Mutations in a minibinder against an XRE-family helix-turn-helix domain

The target was the XRE-family HTH domain of a DNA-binding transcriptional regulator from Bacillota.

Target sequence: MTRDEFIAEVNNKLKLVRTEYGLTQDKMAVILGISKKTLVESEKGRRSIGWTEAVALVTIFQSSTILQNSFGGDPVGVVAALAFEDVEVTYPSTMGGRVWWKEIDGLGGYRIQQNIISGHYRLLDAQDHRLISSFHLSEVKDYLDSIS

Starting minibinder sequence: SREARLATLKESIIAAKRAIRDAEKWIKVLQDENANDHHHDHDEHEMNKKIIAQLRKDKKKYEAALAVFVAEFRKVSGGLLEAELQAVLRSNQ

Predicted starting complex, target first:
Amino acid sequence: MTRDEFIAEVNNKLKLVRTEYGLTQDKMAVILGISKKTLVESEKGRRSIGWTEAVALVTIFQSSTILQNSFGGDPVGVVAALAFEDVEVTYPSTMGGRVWWKEIDGLGGYRIQQNIISGHYRLLDAQDHRLISSFHLSEVKDYLDSIS
Amino acid sequence: SREARLATLKESIIAAKRAIRDAEKWIKVLQDENANDHHHDHDEHEMNKKIIAQLRKDKKKYEAALAVFVAEFRKVSGGLLEAELQAVLRSNQ
Repeated sequence: MTRDEFIAEVNNKLKLVRTEYGLTQDKMAVILGISKKTLVESEKGRRSIGWTEAVALVTIFQSSTILQNSFGGDPVGVVAALAFEDVEVTYPSTMGGRVWWKEIDGLGGYRIQQNIISGHYRLLDAQDHRLISSFHLSEVKDYLDSIS
Repeated sequence: SREARLATLKESIIAAKRAIRDAEKWIKVLQDENANDHHHDHDEHEMNKKIIAQLRKDKKKYEAALAVFVAEFRKVSGGLLEAELQAVLRSNQ
């Protein structure tokens, strides 16, 4: 897949992702950081959103069934593969790394961590997959209680 | 392990079947939108047609992937788990 093909795929799915999430064009434009006019014209096929906006969509809506199906269950991995094409990089094992996180709590293989720079929290499973991120520890703890 | 590979292939078969159903659902939604909204903007109508065409291509891709996963399941199982395979193929998970 080329970067141009990725952008075309995202533009073909833009309306569907918005519809899947039950969002108005006003709200979707705010989420993507574009004008409502740009979003409306893109959904009409008069304009295409570019690489930066397509990456924003895929990153923010990575759990979208539309985007999951389009990108083989790994929409963010597709973005990374396209972005680092012809560039030698070492991919980290976790999103956001390990250096800036302090351990807050642990239960049954789950770990709650806080970022020492930003102050936000994350919940990791035993395989280091991020389940939730929040600026509120109570939201993370409530989520952990709901799955334990 | 062989057991873990077979379990993953069953999940892959279920995922491909869901993707086919999802594509069919969205095609229907857009077809209904084009048929039922006589105030519909011409550009929106034509964009829906383009999205439907892409969803049909996507559906074919998921069907091809399903066939690959089924063939791989048969290869890994040595043809010995056909009842289990048919149960997965009939499921609506």

All structures described here, and every gain, loss or lack of change in binding, were estimated by computation and not measured.

The first design carried L55D. In the starting binder, which served as the parent, Leu55 on the second helix rested against the target's Leu16. Computed binding went down. Asp55 only grazed the target's Lys13 and Leu16, so a hydrophobic contact had probably been exchanged for a charge poorly suited to a leucine neighbour.

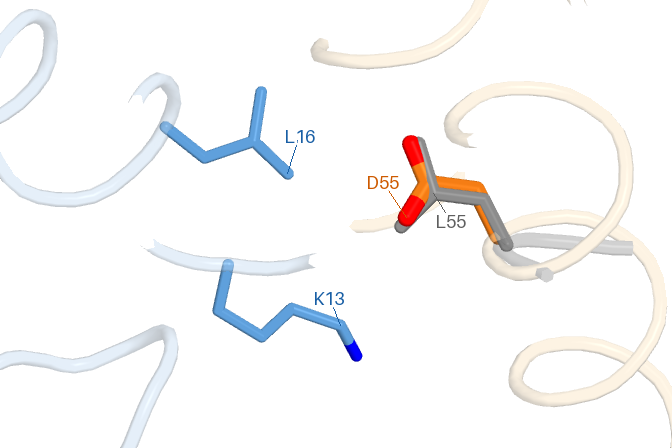
L55D beside the target's Lys13 and Leu16, with the old side chain in gray, the new one in orange and target residues in blue. Each close-up shows one of several predicted models, with close polar atoms joined by dashes; a bond that most other predictions lack is treated as absent in the text.

E44D shortened an acidic side chain on the second helix, where Glu44 had lain against the target's Lys44. This design outperformed the parent in silico and replaced it. Asp44 formed a salt bridge with that lysine, suggesting that the shorter side chain placed its carboxylate better for pairing with the positive charge.

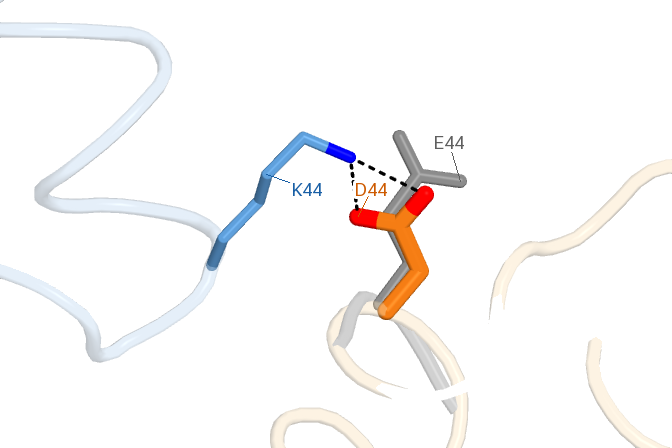
E44D and the target's Lys44, with the old binder superimposed on the new pose.

I51L exchanged the binder's Ile51, another second-helix contact with the target's Leu16, for its isomer. Predicted affinity fell sharply. Leu51 lay against the target's Asn12 and Lys15 instead of Leu16. Since the two side chains are about equally hydrophobic, the position appeared to depend on shape, with the branching of isoleucine directing it toward Leu16.

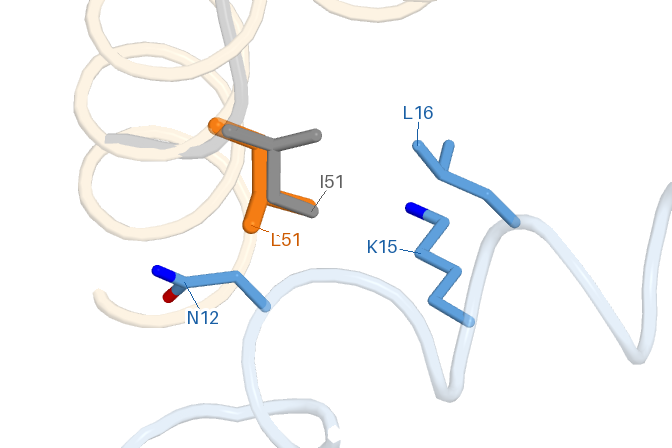
I51L with the target's Asn12, Lys15 and Leu16.

W26F+I51D altered both helices. Trp26, on the first, had covered the target's Leu16, Thr19, Glu20 and Ile66, while Ile51 met Leu16 from the second. The design was expected to be a much weaker binder, and it could not be placed reliably on the target. A smaller ring and a new charge may both have disrupted the packing around Leu16, but their effects could not be separated.

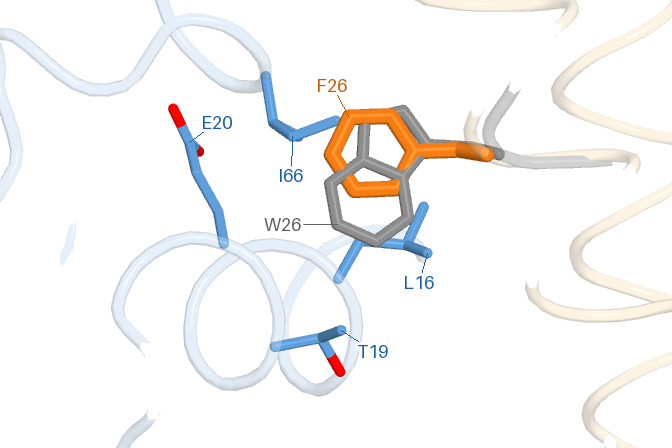
The W26F position with the target's Leu16, Thr19, Glu20 and Ile66.

A19D+Q54E introduced acidic residues at Ala19, which sat against the target's Trp100 from the first helix, and at Gln54, which brushed its Glu9, Asn12 and Lys13 from the second. Computed binding dropped steeply. Asp19 and Glu54 made only glancing contact with the target's Asn69 and Asn12, respectively. The binder's Thr8 also came away from the target's Arg98, and its Ser12 and Ala15 lost their packing against Val99. A carboxylate next to Trp100 may have pushed the first helix off this loop, although Q54E could have contributed.

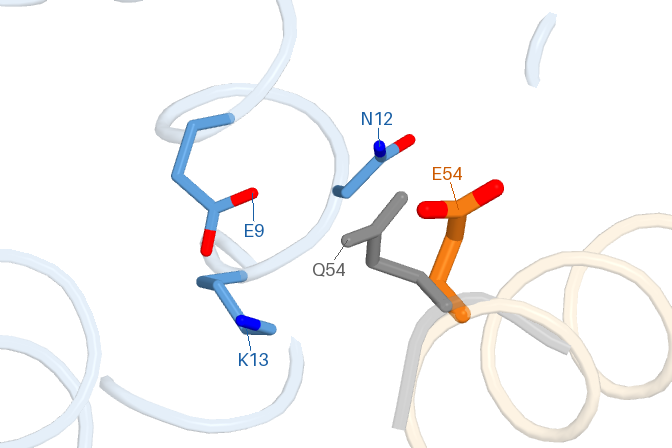
The Q54E position with the target's Glu9, Asn12 and Lys13.

In D44A+L55F, the mutated binder residues were Asp44, the salt-bridge partner of the target's Lys44, and Leu55, a neighbour of its Leu16. The pair underperformed in silico. Ala44 made no lasting contact, while Phe55 lay against the target's Lys13 and Leu16. The binder's Asp43 gained packing against the target's Arg46, but Ile51 lost Leu16. Either the missing salt bridge or crowding by the new ring could have been responsible.

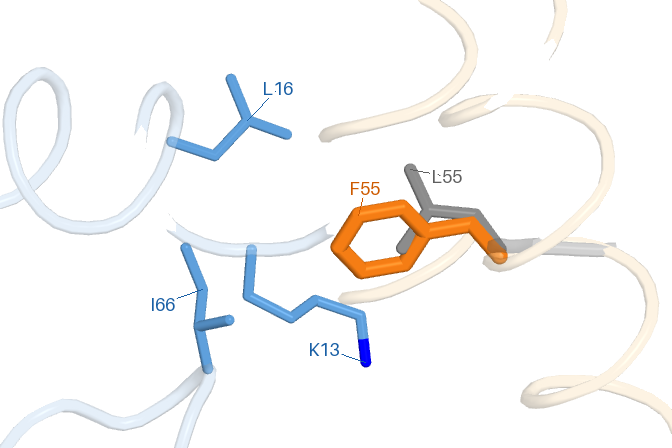
The L55F position with the target's Lys13, Leu16 and Ile66.

L55Y+F69L combined a larger residue at Leu55, beside the target's Leu16, with a smaller one at Phe69, which lay farther along the second helix against the target's Trp100 and Ile116. Predicted affinity fell. Tyr55 met Lys13 and Leu16, and the binder's Ile51 again lost Leu16, as it had with Phe55. Leu69 kept Ile116 but not Trp100. The binder's Ala19 gained contact with the target's Asn69, whereas Ser12 lost its hydrogen bond to the backbone of the target's Val99 and Ala15 no longer packed on that valine. Both regions were disturbed, so the cost could not be assigned to one mutation.

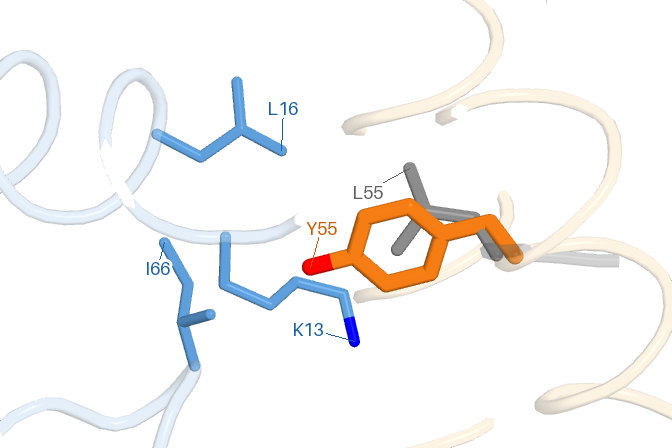
The L55Y position with the target's Lys13, Leu16 and Ile66.

F69W enlarged the binder's Phe69, the aromatic contact with the target's Trp100 and Ile116. Computed binding was essentially unchanged, and the parent was retained. Trp69 kept the same partners, which suggested that the site had room for a larger ring but offered it nothing further.

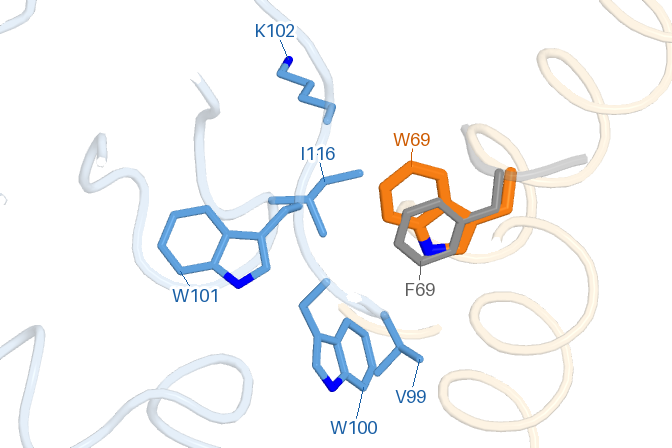
F69W with the target's Val99, Trp100, Trp101, Lys102 and Ile116.

A15M lengthened Ala15, a first-helix residue that sat against the target's Val99 and Trp100. The design performed about as well as the parent in silico and was not carried forward. Met15 touched the same residues, its flexible side chain apparently accommodated without adding useful packing.

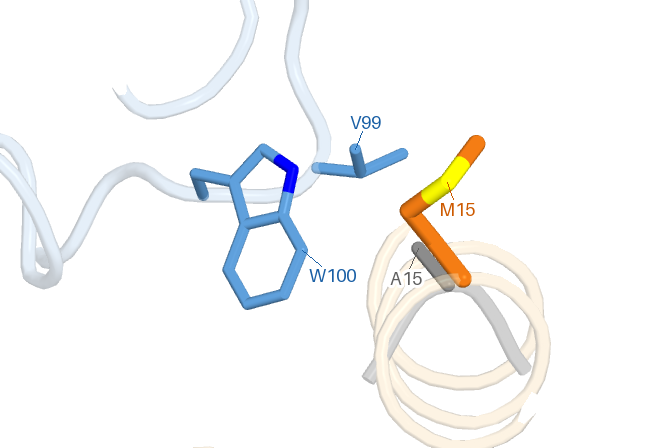
A15M with the target's Val99 and Trp100.

E11S+D58R changed Glu11, a first-helix residue in marginal contact with the target's Val99, and Asp58, which bridged to the target's Lys13 from the second helix while lying near the like-charged Glu9. This design was expected to be a weaker binder. Ser11 made no persistent contact. Arg58 paired with Glu9 and both packed against the target's Ser70 and hydrogen-bonded to its backbone, but it now stood near the positive Lys13. The binder's Gln54 gained hydrogen bonds to Glu9 and Lys13, while its Thr8, Ser12 and Ala65 lost their packing against the target's Arg98, Val99 and Ile116, respectively. The charge reversal seemed to trade one repulsion for another, and the new polar contacts apparently did not make up for the lost packing.

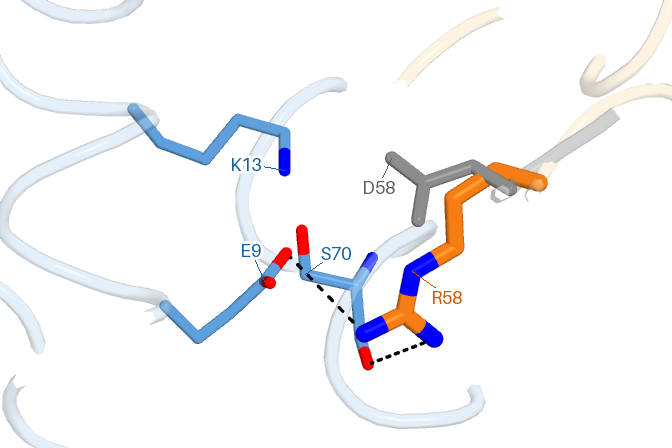
The D58R position with the target's Glu9, Lys13 and Ser70.

I51W+Q54L placed hydrophobic side chains about a helical turn apart, where Ile51 had touched the target's Leu16 and Gln54 had skimmed Glu9, Asn12 and Lys13. Predicted affinity fell by a wide margin, and no dependable bound arrangement emerged. Given the result with leucine at position 51, tryptophan was plausibly a poor fit there, though Leu54 may also have been ill suited to its polar surroundings.

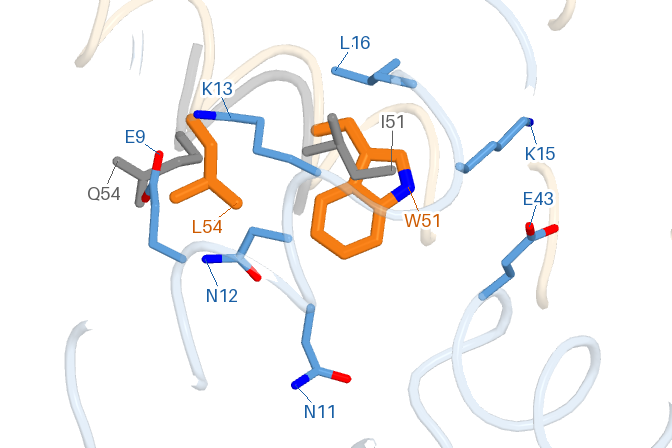
I51W+Q54L with the target's Glu9, Asn11, Asn12, Lys13, Lys15, Leu16 and Glu43.

A15F+W26Y mutated the first helix at Ala15, next to the target's Val99 and Trp100, and at Trp26, which spanned its Leu16, Thr19, Glu20 and Ile66. Computed binding went down. Phe15 found no stable partner, and Tyr26 held Leu16 and Ile66 without reaching Thr19 or Glu20. The rigid phenyl ring may have been harder to accommodate than methionine, and tyrosine covered less of the target than tryptophan, but neither mutation was tested alone.

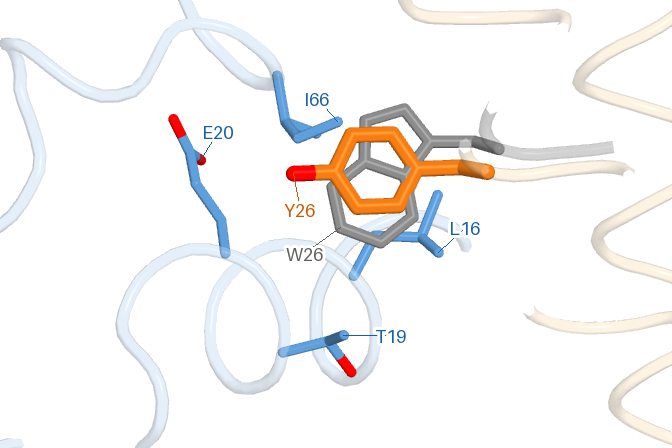
The W26Y position with the target's Leu16, Thr19, Glu20 and Ile66.

V29F+Q54S enlarged Val29, which had no regular target contact from the first helix, and shortened Gln54, which lay loosely by the target's Glu9, Asn12 and Lys13. Predicted affinity rose, and the design became the parent. Phe29 reached the target's Thr19, while Ser54 sat against Asn12 and hydrogen-bonded to Lys13. The ring probably extended the nonpolar surface beside the binder's Trp26, and the small hydroxyl suited the polar edge of the site. Either or both could have supplied the gain.

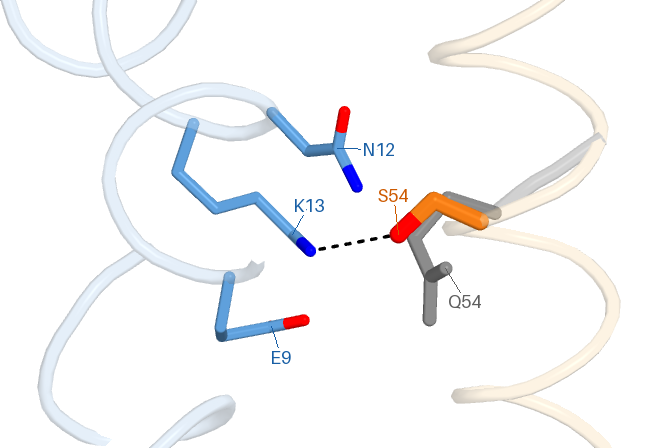
The Q54S position with the target's Glu9, Asn12 and Lys13.

R18K+F73Y made conservative changes at Arg18 on the first helix and Phe73 on the second, neither of which had a sustained contact with the target. The design outperformed the parent in silico, and both mutations were carried forward. Lys18 only just reached the target's Thr65, and Tyr73 still had no steady partner. These contacts did not explain the improvement.

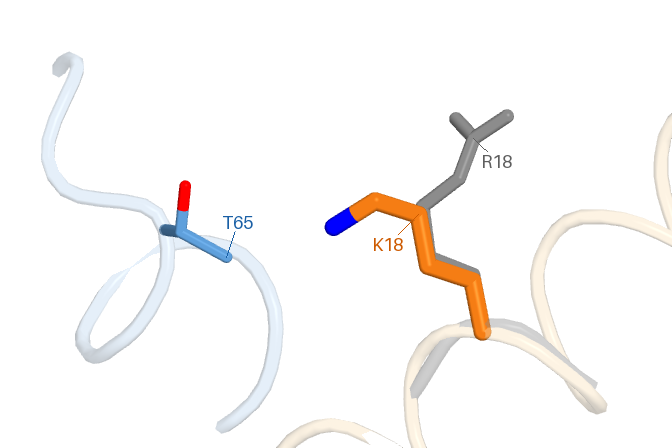
The R18K position with the target's Thr65.

L55H put an imidazole ring in place of the binder's Leu55, which still rested on the target's Leu16. The design was expected to be a far weaker binder. His55 lay against the target's Lys13 and Leu16, and the binder's Phe29 also gained contact with Leu16. Contact alone was thus not enough, and together with the Asp, Phe and Tyr variants, this result suggested that the position needed both the nonpolar character and the shape of leucine.

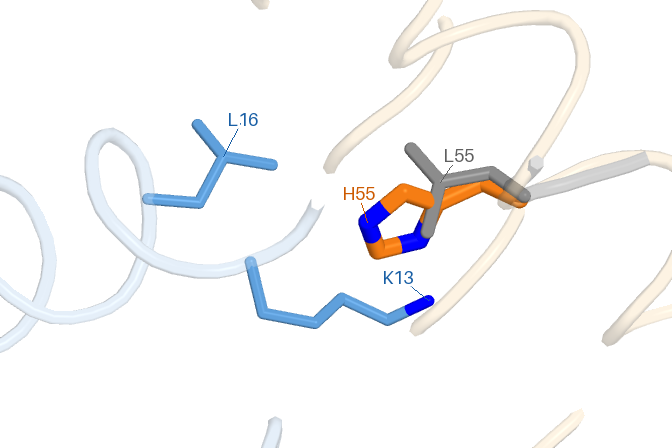
L55H with the target's Lys13 and Leu16.

V68T added a hydroxyl at Val68, a second-helix residue touching the target's Ile116. Predicted affinity held roughly level, so the parent stayed. Thr68 preserved the contact, presumably because threonine closely matches valine in size and branching.

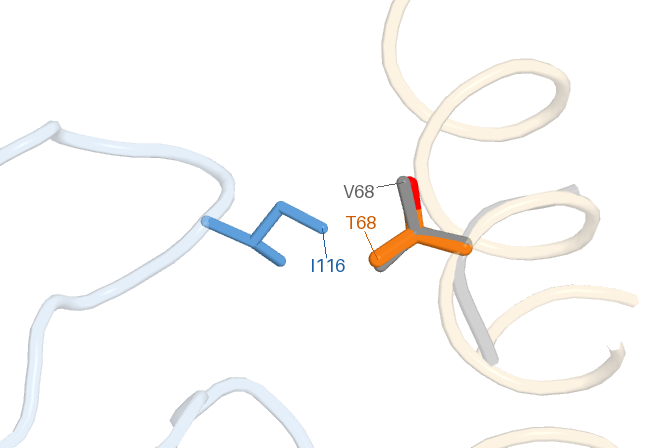
V68T with the target's Ile116.

F29Y+L30K changed adjacent first-helix residues, Phe29 against the target's Thr19 and Leu30 against its Leu16. The pair underperformed severely in silico. Tyr29 and Lys30 kept those partners, but Lys30 brought a positive charge close to the target's Lys15. That lysine lost its salt bridge with the binder's Glu33 and its hydrogen bond with Asn48, and the binder's Asp41 lost a salt bridge to the target's Arg46. Repulsion by Lys30 was the likelier cause, although an effect of Tyr29 could not be excluded.

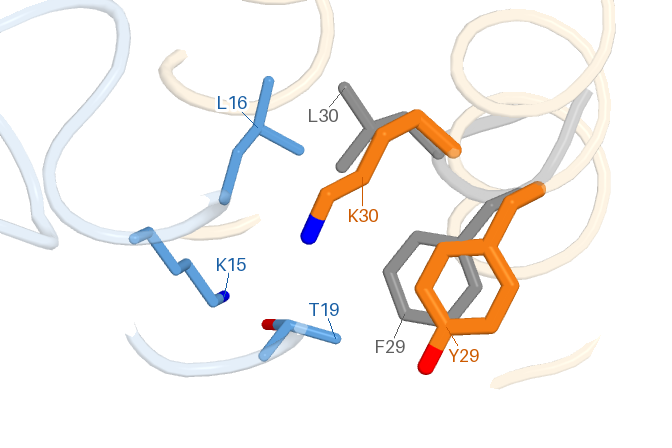
F29Y+L30K with the target's Lys15, Leu16 and Thr19.

A15P+A19G replaced the first-helix alanines facing the target's loop, Ala15 at Val99 and Trp100 and Ala19 at Trp100. Computed binding went down. Pro15 retained its neighbours, but Gly19 left Trp100 and scarcely reached the target's Asn69. The binder's Ser12 lost both its hydrogen bond and its packing with Val99, and Val68 came away from the target's Ile116. Proline and glycine both tend to destabilise helices, which may have loosened this end of the interface.

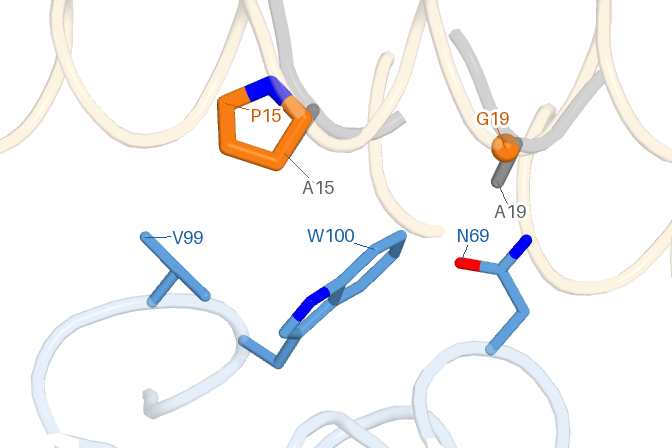
A15P+A19G with the target's Asn69, Val99 and Trp100.

The best design overall therefore carried R18K+V29F+E44D+Q54S+F73Y. It had a confidently modelled interface and was expected to be a much stronger binder than the starting sequence.

Final minibinder sequence: SREARLATLKESIIAAKKAIRDAEKWIKFLQDENANDHHHDHDDHEMNKKIIASLRKDKKKYEAALAVFVAEYRKVSGGLLEAELQAVLRSNQ

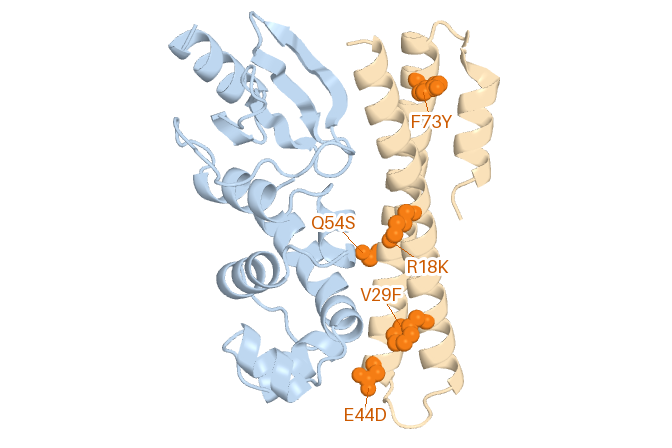
The whole final complex, with the target in pale blue, the binder in pale orange and side chains that differ from the start as orange spheres.

The predictions favoured, above all, a closely fitted hydrophobic cluster around the target's Leu16, formed by the binder's Trp26, Leu30, Ile51 and Leu55, with Phe29 alongside on the target's Thr19. Isoleucine at 51 and leucine at 55 were the best-supported preferences, since single mutations at each lowered predicted affinity. Designs with smaller rings at 26 also fared worse, although each carried a second mutation.

Around this cluster, the models favoured acidic and small polar residues facing the target's positive charges. The binder's Glu33 and Asn48 engaged Lys15, its Ser54 and Asp58 engaged Lys13, and its Asp41, Asp43 and Asp44 met Lys44 and Arg46, with aspartate preferred to glutamate at 44. The binder's Asp22 and Tyr62 hydrogen-bonded to the target's Asn69. At the target's Val99, Trp100 and Ile116, the predictions supported an intact helix bearing Ser12 and alanines at 15, 16 and 19, together with an aromatic residue at 69. Met15, Thr68 and Trp69 were tolerated without benefit. The features to avoid, on these predictions, were charges or ill-fitting side chains beside the target's Leu16, basic residues near its Lys13 or Lys15, and acidic or helix-breaking residues facing its Trp100.